The target is ribosomal RNA large subunit methyltransferase H from Bacillota.

Target sequence: MLSVRVICVGKLGEKFWKQACDEYIKRLSGYCKPEVIELPEQKLPDTPSAGQIQNALEKEAKLIREKIPQGAAVIAMCVEGKTMSSEQLAQTIGNLTVSGTSKLAVLIGGSCGLDEGLKREAKIRLSMSPMTFPHHLARVMVLEQIYRALNIQEGGKYHK

Starting minibinder sequence: SSAEALLELIDYLGSLPNYPRNGSITFDGKLNGGKIDAAAKRRYISAAEALIEELEEAIEESDDEDEKEENREMIEFLREFIEYLNQLPS

The two are predicted to dock like this:
Amino acid sequence: MLSVRVICVGKLGEKFWKQACDEYIKRLSGYCKPEVIELPEQKLPDTPSAGQIQNALEKEAKLIREKIPQGAAVIAMCVEGKTMSSEQLAQTIGNLTVSGTSKLAVLIGGSCGLDEGLKREAKIRLSMSPMTFPHHLARVMVLEQIYRALNIQEGGKYHK
Amino acid sequence: SSAEALLELIDYLGSLPNYPRNGSITFDGKLNGGKIDAAAKRRYISAAEALIEELEEAIEESDDEDEKEENREMIEFLREFIEYLNQLPS
């Protein structure tokens, strides 16, 4: 059974964000072994310098790399990534599975995004939109998009 | 509940035919949602309004400026979403 580890930076503020994530994790459990790992976001001043941002991203990347399972295919969520329809994402995950991939790691950065090294090393750079969603909404939507893709693979009726 | 409202919103956004391919959160008319059933429109707007109300309460009760800013960004998104839905034909 495919394992899917979502590694995300930052804390959810309101309880309803966590409740929504938990619902999609429950739905995902019918198709894969889902896990969400939440990592601390580096604190930055209100107007951080480029150097301060780079240092924060490098520290976050170190924590992220420690949580990527050995042998996992890495999907980095980033605005400059490739957009895919739900059907294309389903096919992409299916192709990985057929070729022997048993572990996915999906990376969601904090407010400053992901370190460039992590994005370059990823097997797939995926964008949900050319525009960014509010940070907490983006996390829940990533879980929903993975669920929708796996539902398509199994011939489910959620996607219409 | 607010979680149920959020799930309904996300189910709708994820169902849009152009969303992952052409997705734009700005709702400038480039999301190609087409027609929407009038009862569904009312339901999604009501869900978005309920979330806004809860987020406004959370802002008023919070001393955490980062949390308040995240909640304000979400309120702005939800207001844009309501405007988008109001422009769709039924």
């Amino acid at each position: 059974m495919l394992s899917v580890r979502v590694i995300c930076v930052g804390k959810l503020g309101e309880k309803f964000w966590k409740q929504a994530c938990d619902e999609y994790i429950k739905r995902l459990s019918g198709y894969c072994k889902p896990e969400v790992i939440e990592l601390p976001e580096q604190k930055l001043p209100d107007t951080p310098s480029a150097g301060q941002i780079q240092n924060a991203l490098e520290k976050e990347a170190k924590l992220i790399r420690e949580k990527i399972p050995q042998g996992a295919a890495v999907i980095a969520m980033c605005v400059e990534g490739k957009t895919m329809s739900s059907e294309q994402l389903a096919q992409t995950i299916g192709n990985l599975t057929v070729s022997g991939t048993s572990k996915l790691a999906v990376l969601i950065g904090g407010s400053c995004g992901l370190d460039e090294g992590l994005k370059r090393e990823a097997k797939i750079r995926l964008s949900m939109s050319p525009m960014t969603f509010p940070h907490h909404l983006a996390r829940v939507m990533v879980l929903e998009q993975i669920y929708r893709a796996l539902n398509i693979q199994e011939g489910g009726k959620y996607h219409k | 509940s607010s979680a149920e409202a959020l799930l309904e919103l996300i189910d709708y956004l994820g169902s849009l035919p152009n969303y992952p391919r052409n997705g734009s959160i700005t709702f400038d008319g480039k999301l190609n949602g087409g027609k929407i059933d009038a009862a569904a429109k009312r339901r999604y707007i009501s869900a978005a309004e309920a979330l806004i109300e809860e987020l406004e309460e959370a802002i008023e009760e919070s001393d955490d400026e980062d949390e308040k800013e995240e909640n304000r960004e979400m309120i702005e998104f939800l207001r844009e979403f309501i405007e988008y839905l109001n422009q769709l034909p039924s």

All the structures and binding outcomes here are computational estimates, and none has been measured.

## Variant 1: Leu9

The first variant puts arginine in place of Leu9 in the binder's first helix. By the model, it is far less likely to bind than the starting design, which remains the parent, the best design so far and the base for the next edit.

Leu9 has no consistent contact with the target, yet with arginine there the binder can't be placed reliably. Lost contacts don't explain this, though the leucine may help hold the binder's own fold together.

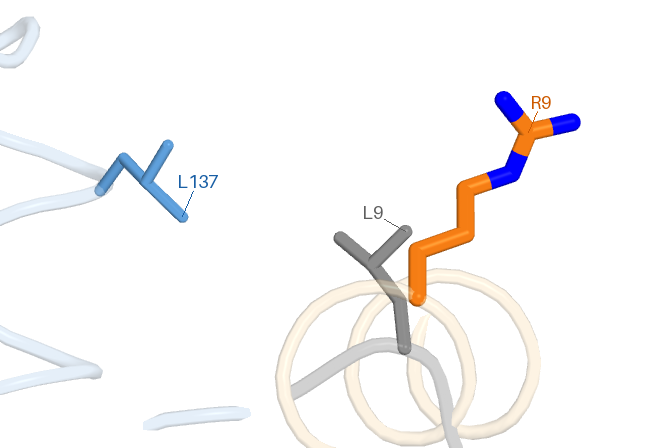
Arginine (orange) in place of the binder's Leu9 (gray), with target Leu137 (blue). These views use one predicted model apiece and draw its polar contacts as dashes; the description keeps to bonds found in a majority of the models.

## Variant 2: Ser24 and Glu70

Next come tryptophan in place of Ser24, in a binder loop, and aspartate in place of Glu70, in the third helix. Together they are expected to enhance affinity, and this variant becomes the parent.

Glu70 only grazes target His135 and His136, while the shorter aspartate keeps the charge and settles against His136. Ser24 brushes target Met131, and the tryptophan finds no lasting partner. Elsewhere, binder Pro20 gains contact with target Met128, and binder Ile25 leaves target Phe133. The aspartate has the more visible role, but the benefit can't be assigned to either edit alone.

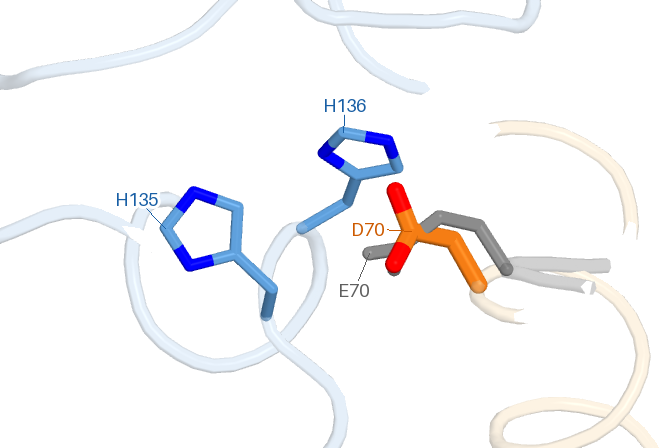
Aspartate in place of Glu70, with target His135 and His136.

## Variant 3: Ile10

With valine in place of Ile10 in the first helix, the design is more likely to bind, by the model. The edit joins Trp24 and Asp70 in the new parent.

Isoleucine sits against target Tyr24, Leu137, Val140, Met141 and Glu144. Valine, one carbon smaller, gives up Leu137 and keeps the rest. Backbone hydrogen bonds appear from binder Leu7 to target Tyr24 and from binder Gly14 to target Gln145, and binder Tyr19 reaches target Ser129. A smaller hydrophobic side chain may let the helix seat more closely on this largely nonpolar patch.

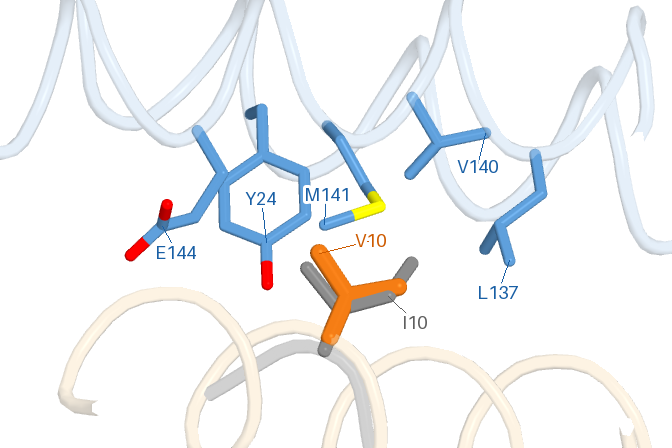
Valine in place of Ile10, with target Tyr24, Leu137, Val140, Met141 and Glu144.

## Variant 4: Arg21 and Leu51

This variant has glutamine in place of Arg21 and arginine in place of Leu51. The pair is expected to reduce affinity sharply, and neither edit is kept.

In the parent, loop residue Arg21 rests on target Pro130, and Leu51 in the second helix lies against target Phe16. The variant has no dependable bound structure. A charge beside that aromatic ring is a plausible cause, although the loop edit may contribute.

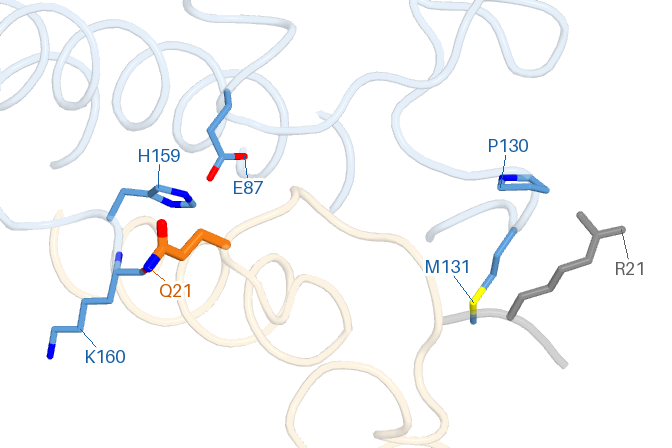
Glutamine in place of Arg21, overlaid on the parent's pose, with target residues including Glu87, Pro130 and Met131.

## Variant 5: Ala3 and Asn71

Methionine in place of Ala3 and valine in place of Asn71 make the design much less likely to bind, by the model. The parent stays.

In the first helix, Ala3 touches target Phe16 and Gln19, but the longer methionine keeps only Gln19. In the third, valine has no polar group to maintain Asn71's hydrogen bond to target Glu14. Binder Asp11 also changes partners, trading a hydrogen bond to target Tyr24 and a salt bridge to target Arg27 for a salt bridge to target Arg148. Either edit could be responsible.

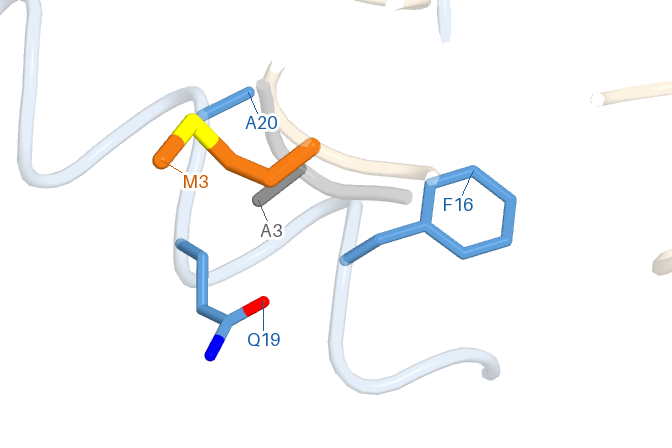
Methionine in place of Ala3, with target Phe16, Gln19 and Ala20.

## Variant 6: Pro17

Valine in place of Pro17, in a binder loop, leaves predicted affinity about the same and is not carried forward.

The proline has no regular partner, whereas valine meets target Phe133. Binder Trp24 and Phe27 also pick up target Pro130 and Met131, respectively. However, binder Tyr19 loses target Ser129 and Phe133, so the loop seems to exchange one set of contacts for another of similar value.

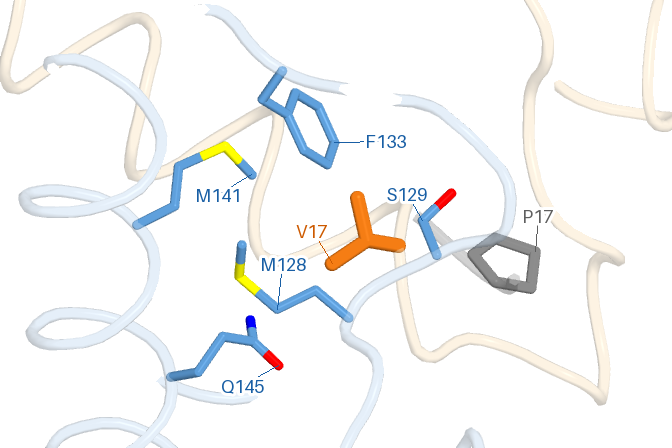
Valine in place of Pro17, with the parent overlaid on the new pose and target residues including Ser129, Phe133 and Met141.

## Variant 7: Val10

Back in the first helix, phenylalanine goes in place of Val10. A large reduction in affinity is expected, so valine stays.

Valine fits against target Tyr24, Val140, Met141 and Glu144, while the phenylalanine variant yields no trustworthy pose. Since valine also does better than isoleucine, limited space is the likely explanation: the site suits a hydrophobic side chain but probably can't accommodate a ring.

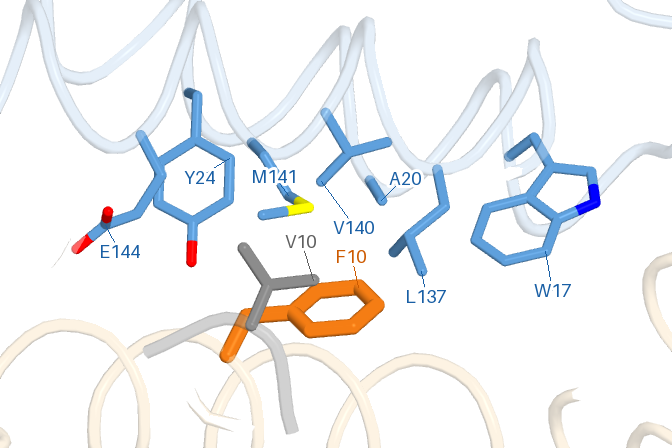
Phenylalanine in place of Val10, with target residues including Tyr24, Val140, Met141 and Glu144.

## Variant 8: Leu7 and Asp70

Here the binder carries phenylalanine in place of Leu7 and asparagine in place of Asp70. The model finds it less likely to bind than the parent, and both edits are dropped.

Leu7, in the first helix, lies across target Ala20, Glu23 and Tyr24. Phenylalanine loses Ala20 and the backbone hydrogen bond to Tyr24. Asp70 hydrogen-bonds to target His136 in the current parent, whereas neutral asparagine only rests against it. Binder Asp11 switches partners as in variant 5, and binder Tyr19 loses target Phe133. A poorer fit, a weaker polar pairing or both could account for the decline.

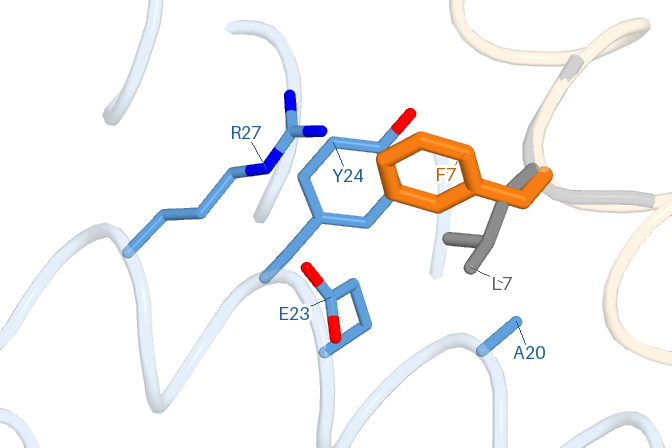
Phenylalanine in place of Leu7, with target Ala20, Glu23, Tyr24 and Arg27.

## Variant 9: Leu55 and Ala58

The second helix receives aspartate in place of Leu55 and isoleucine in place of Ala58. This combination is expected to reduce affinity, so the parent is unchanged.

Leu55 helps cover target Phe16, but aspartate, short and charged, hardly reaches the ring. Isoleucine makes fuller contact with target Glu14 than alanine does, while binder Asn71 loses its hydrogen bond to that glutamate. Binder Leu7's backbone bond to target Tyr24 also goes. Both edits look chemically mismatched, with a charge beside a nonpolar group in each case.

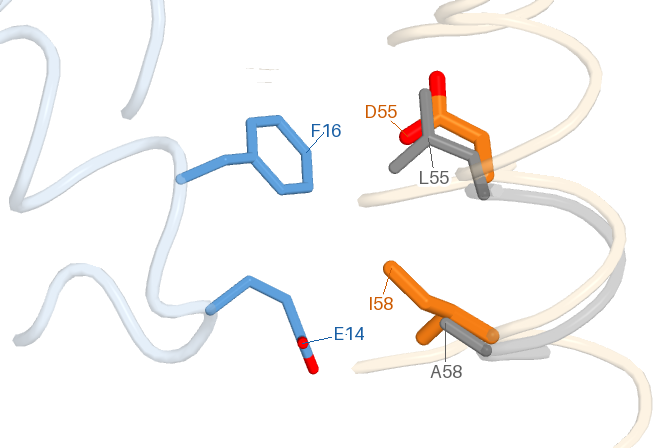
Aspartate in place of Leu55 and isoleucine in place of Ala58, with target Glu14 and Phe16.

## Variant 10: Ser15 and Arg21

With phenylalanine in place of Ser15 and tryptophan in place of Arg21, binding is less likely, by the model. Neither edit is retained.

Ser15, in the first helix, just skims target Arg148, and phenylalanine instead leans on target Lys160. In the loop, tryptophan fails to replace Arg21's contact with target Pro130. Binder Asp11 again turns to target Arg148, and binder Leu7 loses its backbone bond. The added aromatic bulk apparently offers too little in return, though the edits' separate effects are unknown.

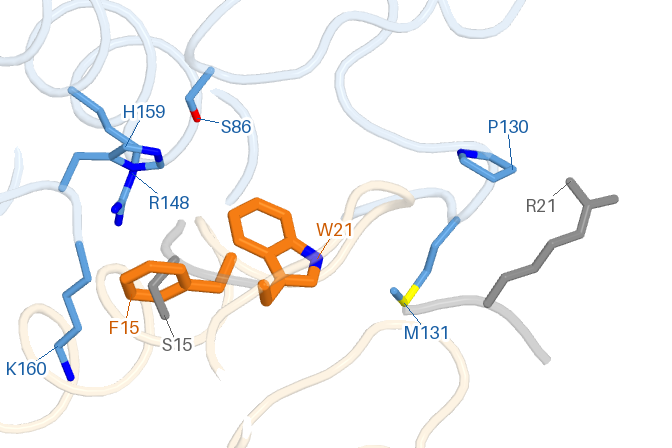
Phenylalanine in place of Ser15 and tryptophan in place of Arg21, with target residues including Pro130, Arg148 and Lys160.

## Variant 11: Leu7 and Met74

Arginine in place of Leu7, together with lysine in place of Met74, is expected to reduce affinity greatly. The parent stands.

Leu7 covers target Ala20, Glu23 and Tyr24, and Met74 in the third helix nestles against target Trp17, Pro134 and Leu137. The variant has no convincing placement on the target. Burying positive charges on these mostly hydrophobic surfaces is probably costly, because charged groups must give up their surrounding water.

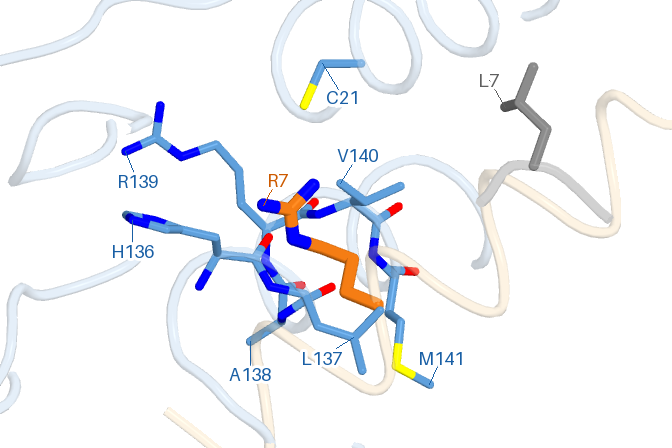
Arginine in place of Leu7, overlaid on the parent's pose, with target residues including Cys21, Leu137, Val140 and Met141.

## Variant 12: Ser15

Aspartate in place of Ser15 makes the design about as likely to bind as the parent, by the model, and serine is kept.

Serine's glancing contact with target Arg148 becomes a salt bridge. The binder shifts, its Asp11 also pairs with Arg148, and its Asn18 hydrogen-bonds to target Ser86. In exchange, Asp11 loses its hydrogen bond to target Tyr24 and its salt bridge to target Arg27, and binder Leu7 loses its backbone bond. The gains and losses appear to cancel, which also suggests that Asp11's switch alone doesn't explain the earlier setbacks.

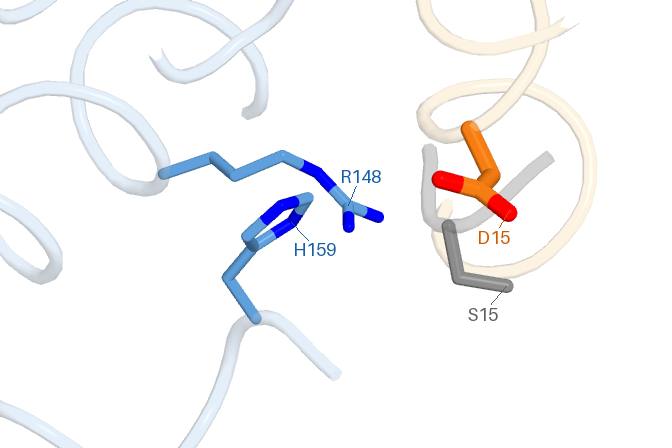
Aspartate in place of Ser15, with target Arg148 and His159.

## Variant 13: Gly14

Putting glutamate in place of Gly14, in the binder's first helix, is expected to reduce affinity. The edit is set aside.

Glycine makes backbone hydrogen bonds to target Gln145 and Arg148. Glutamate instead presses against target Met141, Glu144 and Gln145, bringing its negative charge close to that of Glu144. Binder Asp11 loses its salt bridge to target Arg27 and its backbone bond to Arg148, and binder Leu7's backbone bond goes too. Crowding and repulsion are both plausible causes.

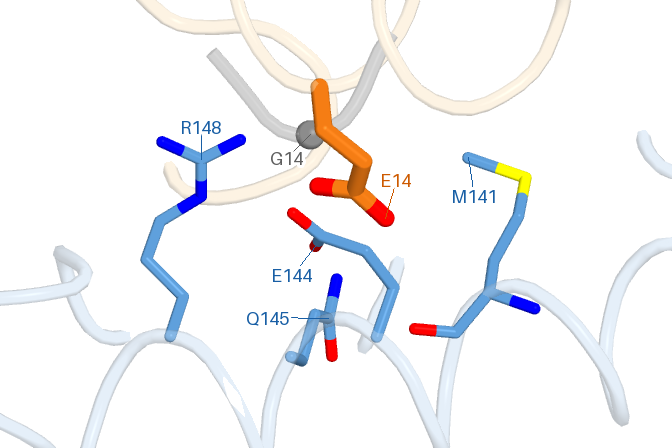
Glutamate in place of Gly14, with target Met141, Glu144, Gln145 and Arg148.

## Variant 14: Asp11 and Tyr19

This variant combines serine in place of Asp11 with phenylalanine in place of Tyr19. Expected affinity is essentially unchanged, and so the parent stays.

In the first helix, serine keeps Asp11's hydrogen bond to target Tyr158 and its backbone bond to target Arg148. It loses the links to target Tyr24 and Arg27, but also removes a like charge near target Glu144. In the loop, phenylalanine holds target Phe133 while letting go of Ser129 and Met141. Binder Pro20 and Arg21 gain target Met128 and Thr83, respectively, as the backbone bonds from binder Leu7 to target Tyr24 and binder Gly14 to target Gln145 disappear. For all its contacts, Asp11 seems replaceable in this pairing, perhaps because repulsion offsets some of their value.

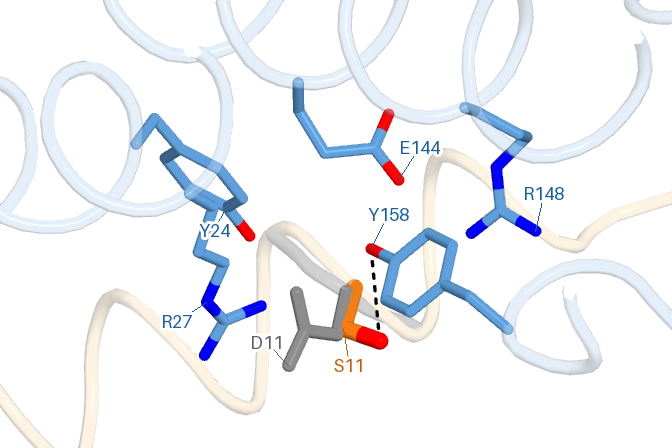
Serine in place of Asp11, with target Tyr24, Arg27, Glu144, Arg148 and Tyr158.

## Variant 15: Glu54

With phenylalanine in place of Glu54 in the second helix, the model finds binding about equally likely. The edit is not adopted.

Glu54 touches target Phe16 and sits near the like charge of target Glu14. Phenylalanine removes that repulsion and contacts both residues. It looks like a better match, and the contacts don't explain why no gain follows.

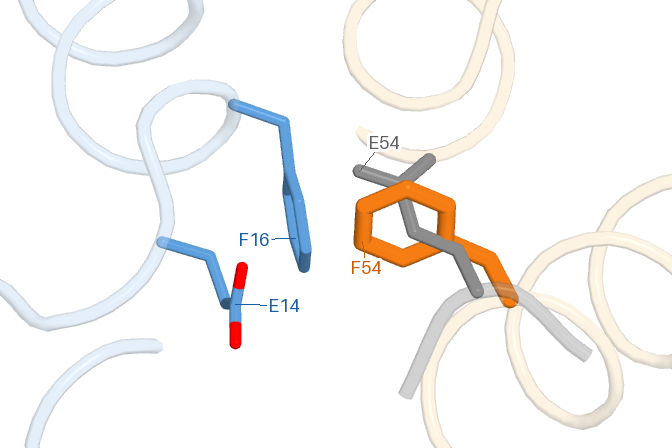
Phenylalanine in place of Glu54, with target Glu14 and Phe16.

## Variant 16: Gly14

Tyrosine in place of Gly14 leaves the design far less likely to bind, by the model, so glycine remains.

The ring lies against target Ser86, Gln145 and Arg148, and the tyrosine hydrogen-bonds to Ser86. But glycine's backbone bonds vanish and the binder shifts, pulling its Val10 off target Tyr24 and Val140 and breaking its Leu7 backbone bond. Taken with the glutamate result, this suggests that the helix passes too close to the target here for a large side chain, charged or not.

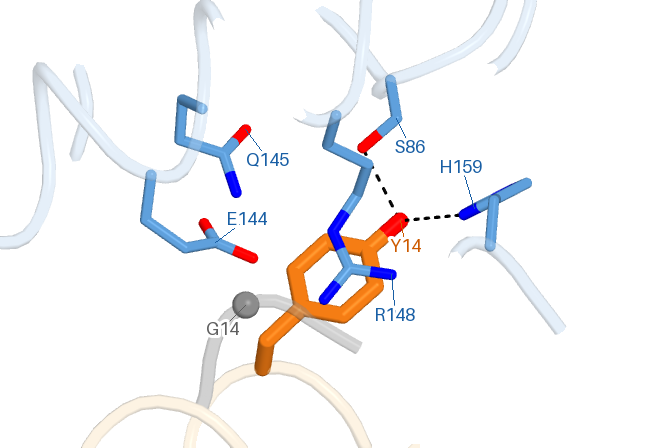
Tyrosine in place of Gly14, with target residues including Ser86, Gln145 and Arg148.

## Variant 17: Asn71 and Phe77

The third helix takes serine in place of Asn71 and arginine in place of Phe77. These edits are expected to reduce affinity severely, and neither is kept.

In the parent, Asn71 hydrogen-bonds to target Glu14, and Phe77 sits on target Phe133, Pro134 and Leu137. No reliable complex emerges for the variant. Arginine is probably a poor match for that hydrophobic patch, and serine may be too short to reach the glutamate.

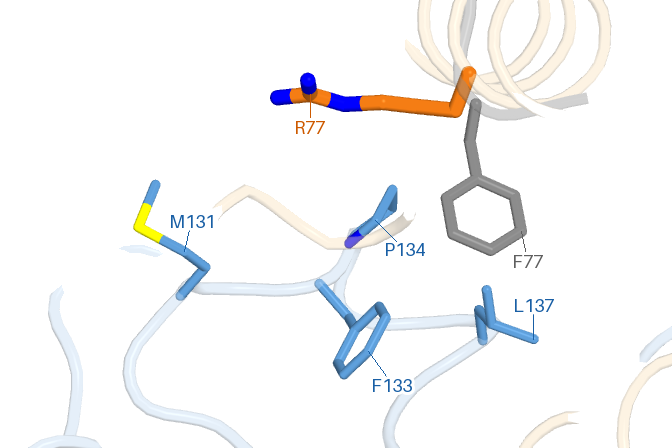
Arginine in place of Phe77, with target Met131, Phe133, Pro134 and Leu137.

## What this target wants

The best design overall is variant 3, with tryptophan in place of Ser24, aspartate in place of Glu70 and valine in place of Ile10. By the model, it is far more likely to bind than the starting design.

Final sequence: SSAEALLELVDYLGSLPNYPRNGWITFDGKLNGGKIDAAAKRRYISAAEALIEELEEAIEESDDEDEKEDNREMIEFLREFIEYLNQLPS

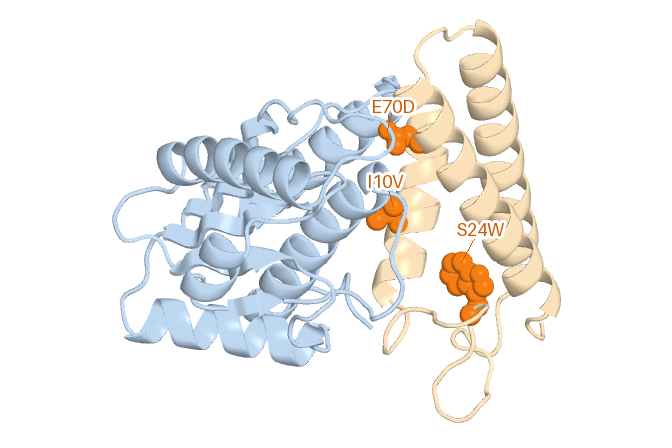
The whole final complex, with the target in pale blue, the binder in pale orange and the edited side chains Val10, Trp24 and Asp70 as orange spheres.

The predictions favor a closely seated first helix. Binder Leu6, Leu7, Val10 and Leu13 supply its hydrophobic face, against a target surface that includes Trp17, Ala20, Tyr24, Val140 and Met141. Small residues do best at two points: valine at position 10, and glycine at 14, whose backbone bonds to target Gln145 and Arg148.

Around that helix, the favored design covers target Phe16 with binder residues including Ala3, Leu6, Leu51 and Leu55, and covers target Pro134 and Leu137 with binder Met74 and Phe77. Polar side chains complete the interface, with binder Asp11 bonding to target Tyr158, binder Asp70 to target His136 and binder Asn71 to target Glu14. Support for these choices comes from modelled contacts and paired edits, so their individual worth is less certain. Binder positions 15, 17 and 54 each tolerate a substitution without predicted gain, as do 11 and 19 together.

The predictions argue against bulk at binder positions 10 and 14, and against charged replacements for its hydrophobic residues, even Leu9, which makes no steady contact with the target. They favor preserving the existing fit over adding a contact that displaces it.